Q: What is the target, and where does the binder sit?

The target sequence is: MQSPELRTRVDEALGRCLKAVLSDNPGVSTVTQFVRAELKARACRGQIFDTDLFRDPAWDMLLDLYDAHSAGRVISVSSLCIAANVPATTGLRYVAAMEREGLVSRRRDKSDHRRVLIEASPSALAGVERVALRFAQAT

The starting minibinder, of 84 residues, is: GPDAGKIPLSMPQILRLVRLSVMAAKEIVEDYTADLGPGERERKKEEIKRFVLEEMRRLAEATVTESDARIIMRRLRRALRRHL

Backbone model:
């Protein structure tokens, strides 16, 4: 395989990924800004200490699902595990536990029966916002 | 300063970027290894992971804040190792 062609394919794909993320409008509330700052500070712990001990996969999953809902996007369980950086078996256990708690629901993708789609419940979405509001009020 | 003209991302945006990047990498691996034997497949997969890290570092350093680029790259490297 010729590396220049492969490198170009990779560059174009990642450019599209970055463009898609940046195309979101910046209507971010003060509450969301505080949540962003707090969550980034927590994410730095893994980098600074070079460890996975401080990860919070369930919270990362809820944030990803909240973002997807806000943008009208659909997420599969497998892609959610990627975002939360957990092995598929671990991710499925988290999803099952979250479903038992009423935080998420799953459904089979009508257009691809091999995909399982997942979304946050209305109460979970409201919960993310209430957590963010509580953090904003504490500052 | 070093972040002049750079865009800060939210954590949800960072997570989405990592997810999309890994999904794109998986698609490229599938396309470029479909006809390869096991040894060649593993070598090509590792090559693709390296290009993904190199290209995302370049793009992120040019576009987003330094702290966000660091978070992106750490998460992407770990996600590629775990999921690809």

A: The target is a winged helix DNA-binding protein from Sphingomonas. The binder's three helices cover a hydrophobic stripe on the target's first helix (L6, V10, L14, C17, L18, V21), along with the target stretches L39 to D67 and S79 to P87. All structures and changes in binding described here are computed, not measured.

Q: The first variant makes the binder edits L15->F and L59->R. L15, in helix 1, touches target D60, and L59, in helix 2, touches target L14. What happens?

A: Predicted affinity rises, and this becomes the template, the best design so far, on which edits build. F15 meets target L39, D64 and A83. R59 keeps target L14, reaches G15, and gives D11 a salt bridge and a backbone hydrogen bond. Arginine's long stem and charged tip plausibly suit the stripe's edge, though either edit could be responsible.

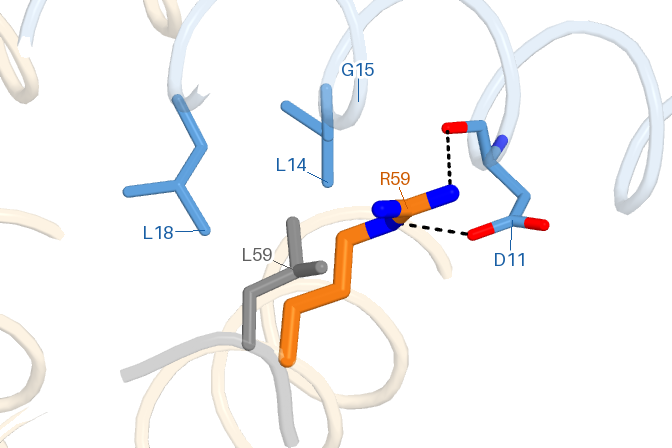
L59->R near target D11, L14 and G15, with the old side chain gray, the new one orange and target residues blue. Only one of the repeated predictions is pictured each time, with dashes for its possible hydrogen bonds; the text goes by what most predictions agree on, which may be fewer bonds.

Q: What about reverting with F15->L and R59->L, away from those contacts, while adding R82->I? In helix 3, R82 pairs with target D52 and hydrogen-bonds to N85, close to positive R55.

A: Computed binding is about level, so the template stays. L15 touches target D60 and D64, L59 touches L14, and I82 lies against V86 and P87. Since the reversions undo a gain, isoleucine probably compensates.

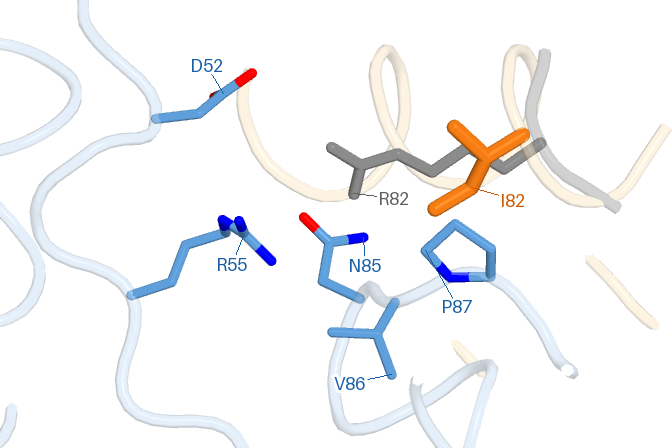
R82->I beside target D52, R55, V86 and P87.

Q: And E47->Q, where the glutamate hydrogen-bonds to target S3 and touches L6?

A: Predicted affinity hardly moves, and the edit is left behind. Q47 keeps target L6 but loses the hydrogen bond, which apparently matters little.

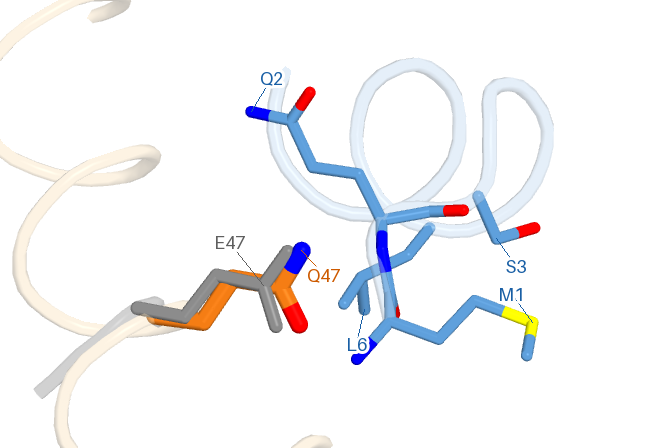
E47->Q beside target S3 and L6.

Q: Next come Y32->W, F51->M and R74->Y. Y32 touches target L6, and F51 touches L6, R7 and V10. R74 contacts target G46, Q47 and T51 and pairs with D50 and D52.

A: Computed binding goes up, and all three edits join the template. W32 spreads across target E5, L6 and R9, while M51 adds Q2. Y74 gives up the salt bridges but keeps target G46, Q47 and a hydrogen bond to T51's backbone. Broader packing may explain the gain, but no edit is isolated.

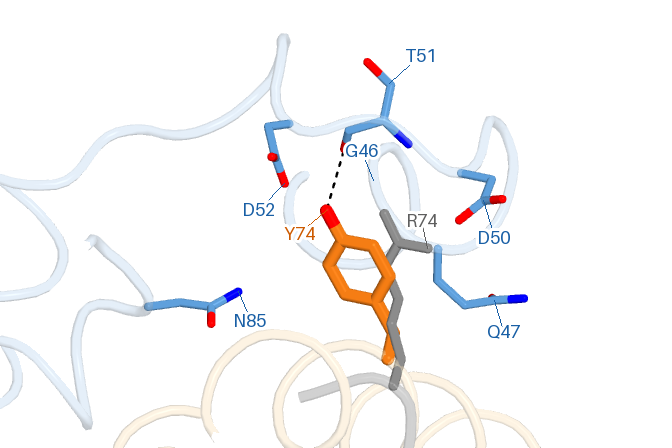
R74->Y among target G46, Q47, T51 and D52.

Q: What does R82->M do alone? The arginine still pairs with target D52 near R55, and contacts N85, V86 and P87.

A: Predicted affinity rises, so the template takes M82. It rests on target N85, V86 and P87, while binder R75 and R78 gain hydrogen bonds to N85. As with isoleucine, a nonpolar side chain probably suits this loop and avoids repulsion from target R55.

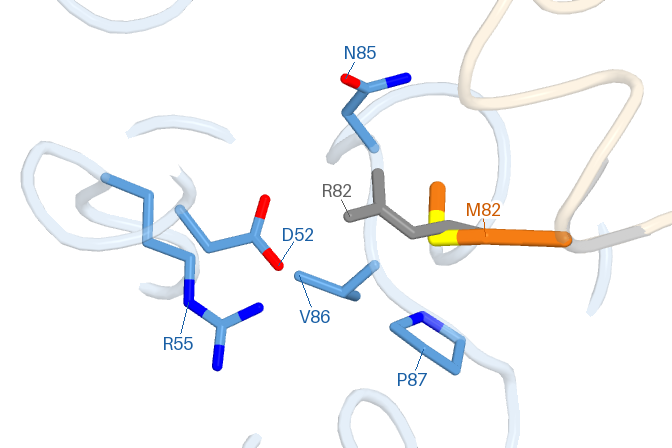
R82->M beside target R55, N85, V86 and P87.

Q: V52, in helix 2, leans on target L14. How does V52->I fare?

A: Computed binding goes down, and valine stays. I52 adds target V10, but binder E54 loses its salt bridge to R7 and binder F15 loses L63. The extra bulk may shift the fit.

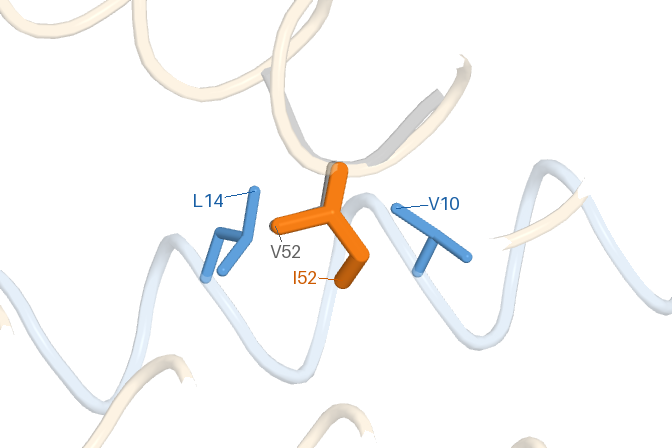
V52->I beside target V10 and L14.

Q: In helix 1, L17 covers target C17, L18 and V21. What follows from L17->V?

A: Predicted affinity falls sharply, so the edit is dropped. V17 reaches only target V21, and binder R16 loses its hydrogen bond to A20's backbone. Valine seems too short to span the stripe.

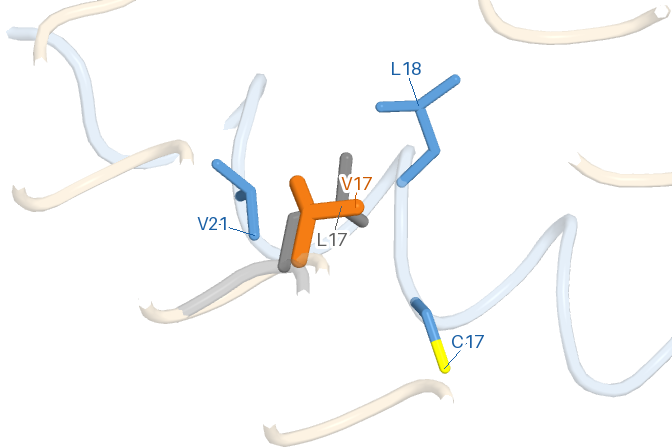
L17->V facing target C17, L18 and V21.

Q: How about R59->H with D68->R? R59 holds target D11, L14 and G15, and D68 pairs with target K40.

A: Computed binding goes down steeply, and neither is kept. H59 still hydrogen-bonds to target D11, without the salt bridge or packing, and R68 only grazes K40. Losing these charge pairs is a likely cause, though their shares are unknown.

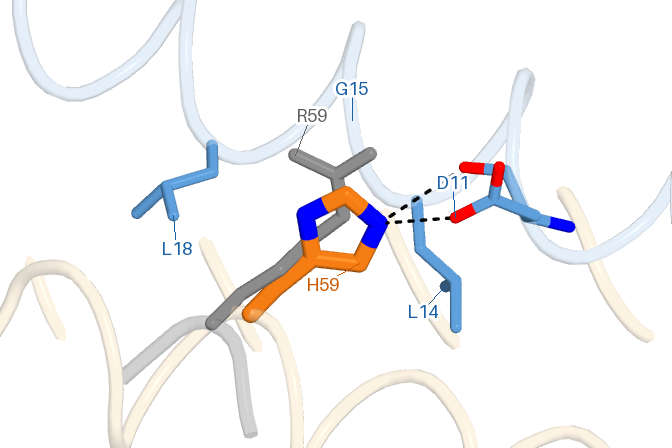
R59->H near target D11, L14 and G15.

Q: Take R75->L and H83->Y in helix 3. R75 pairs with target D60 and hydrogen-bonds to A83 and N85. H83 contacts target C81, I82, V86 and P87.

A: Predicted affinity falls far below the template's. L75 retains only target N85, and Y83 trades C81 for A88. The lost salt bridge, the larger ring or both may be to blame.

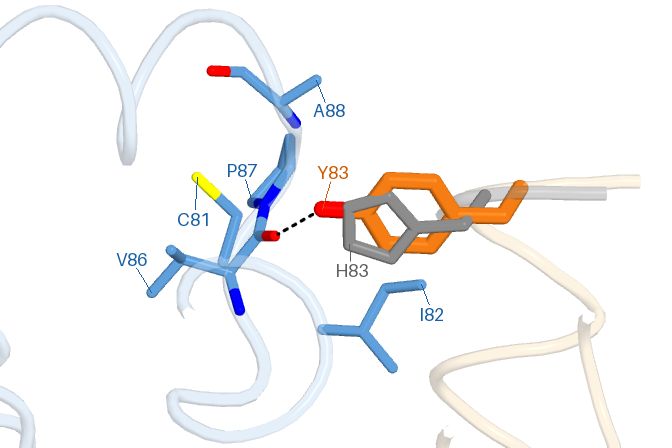
H83->Y among target C81, I82, P87 and A88.

Q: What of L17->I with I48->L? L17 spans target C17, L18 and V21, while I48 rests on target L6.

A: Computed binding goes down a long way, leaving the template unchanged. I17 misses target C17, and L48 merely brushes L6 and V10. Valine at 17 also loses C17, suggesting that side chains branching near the backbone fit poorly there, although L48 may contribute.

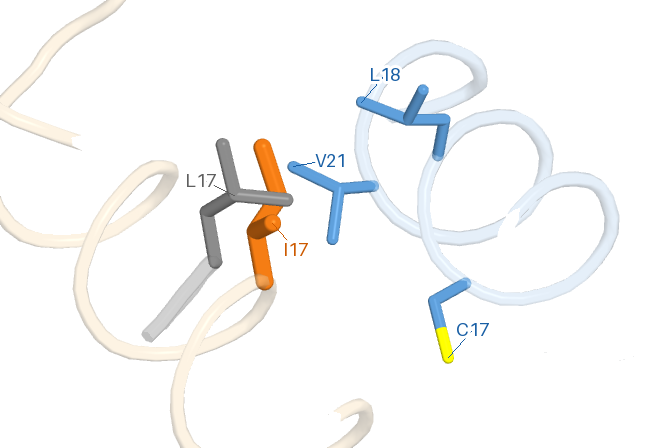
L17->I facing target C17, L18 and V21.

Q: And E47->K with R59->E? E47 now touches target Q2, and R59 bridges to target D11 while lying on L14 and G15.

A: Predicted affinity falls, and both are discarded. Neither new side chain makes much contact. Glutamate cannot pair with acidic target D11, which plausibly hurts, but the lysine's part is unresolved.

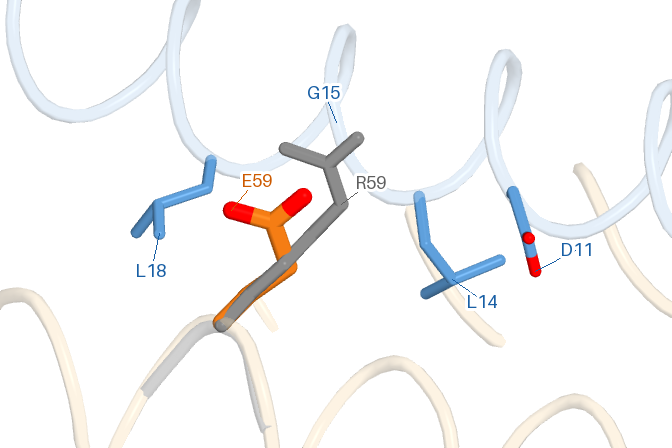
R59->E near target D11, G15 and L18.

Q: Another variant combines T63->V and Y74->Q. T63 touches target L18, and Y74 lies on target G46 and Q47, bonding to T51's backbone.

A: Here computed binding goes down, so the template holds. V63 keeps target L18. Q74 touches target Q47 and hydrogen-bonds to G46's backbone, but loses T51. The ring's flat surface may be missed.

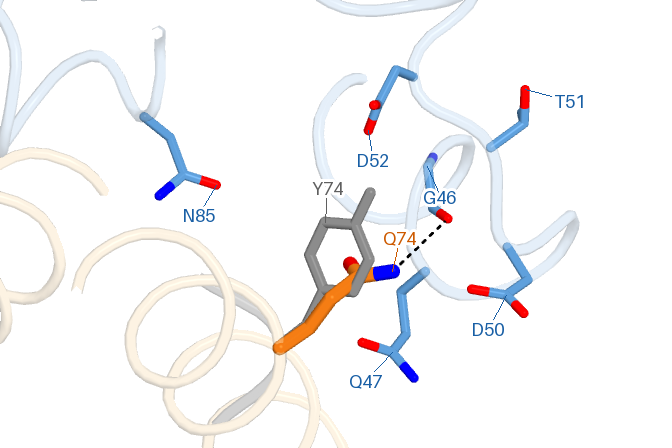
Y74->Q beside target G46, Q47 and T51.

Q: Suppose Y74->Q, replacing that same tyrosine, comes instead with Q13->S, where Q13 touches target V21?

A: Again predicted affinity falls, and nothing carries forward. S13 scarcely reaches target V21, and Q74 behaves as before. The shared edit makes losing tyrosine the likelier cause, without proving it.

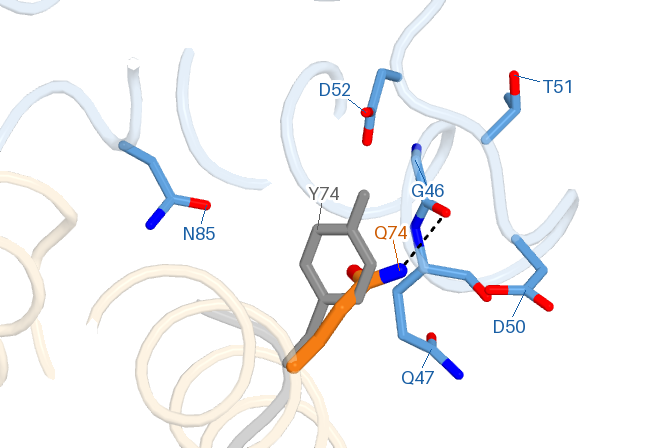
Y74->Q with target G46, Q47, D50 and T51.

Q: What about L9->F, F15->R and R75->E? L9's backbone bonds to target K40, F15 lies on target D60, L63 and D64, and R75 pairs with D60.

A: Computed binding goes down heavily, and the template stands. F9 adds target L18, V21 and L22, R15 contacts D64 and A83, and E75 pairs with R55. However, positions 15 and 75 both leave target D60, and binder R19 loses its bridge to D64. Those losses probably outweigh the new contacts.

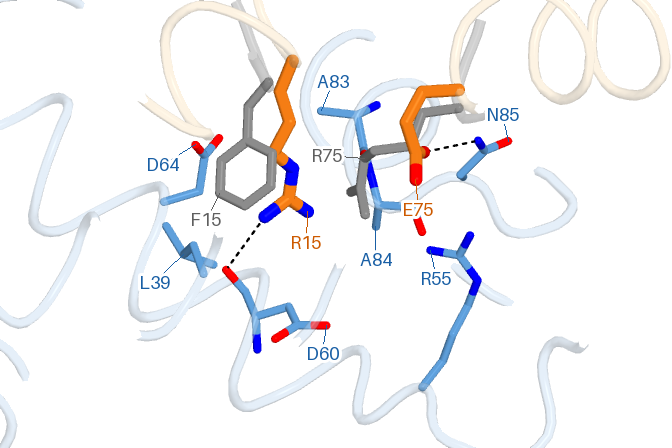
F15->R and R75->E near target R55, D60, D64 and A83.

Q: How do Q13->Y, E54->Q and E55->Q do? Q13 touches target V21. Both glutamates pair with target R7, and E55 also sits near acidic D11.

A: Predicted affinity is essentially unchanged, as is the template. Y13 adds target V28, Q54 has no stable partner, and Q55 touches V10 and D11. The R7 bridges may be dispensable, or their loss may be offset by added packing and less repulsion.

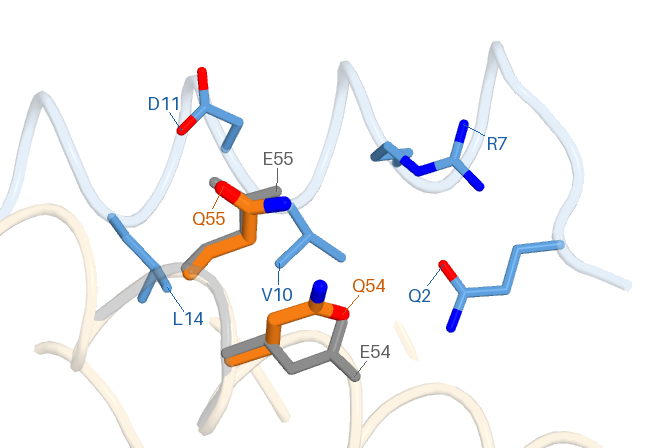
E54->Q and E55->Q near target R7, V10 and D11.

Q: And M11->K, R19->E and R58->K? M11 rests on target K40 and A43, R19 pairs with target D64 and bonds to S79, and R58 skims target D11.

A: Predicted affinity falls greatly, and none is adopted. K11 adds packing and pairs with target D60, which loses its bridge to binder R75. E19 now faces negative target D64, and K58 nears positive R7, so like-charge repulsion probably contributes.

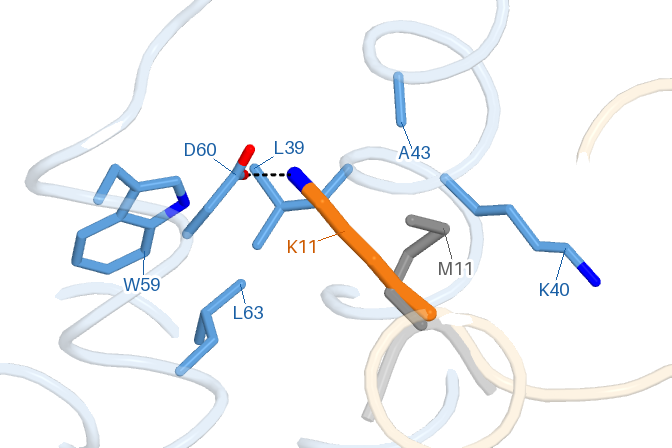
M11->K among target L39, K40, A43 and D60.

Q: Which design is best overall?

A: It is the template carrying L15->F, Y32->W, F51->M, L59->R, R74->Y and R82->M. Its predicted affinity is far above the start's, and its interface is modelled with confidence.

Its sequence is: GPDAGKIPLSMPQIFRLVRLSVMAAKEIVEDWTADLGPGERERKKEEIKRMVLEEMRRRAEATVTESDARIIMYRLRRALRMHL

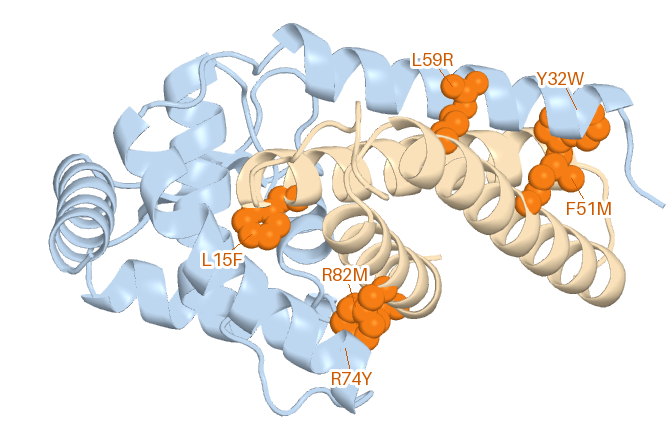
The final complex, with the target pale blue, the binder pale orange and side chains changed from the start as orange spheres.

Q: What does this target want from a binder?

A: The predictions favor closely fitted nonpolar side chains along the target's first helix. Leucine at binder position 17 and valine at 52 have the clearest support, while W32 and M51 are supported only as part of a group. Elsewhere they favor methionine at 82 against the target's N85 to P87 loop, probably tyrosine at 74 over target G46 and Q47, and possibly phenylalanine at 15.

Around that packing, they favor complementary charges, judging from combined edits: binder R59 with target D11, R19 with target D64, R75 with target D60, and D68 with target K40. They argue against reversing those charges, using valine or isoleucine at 17, and enlarging 52 to isoleucine, even though that adds a contact.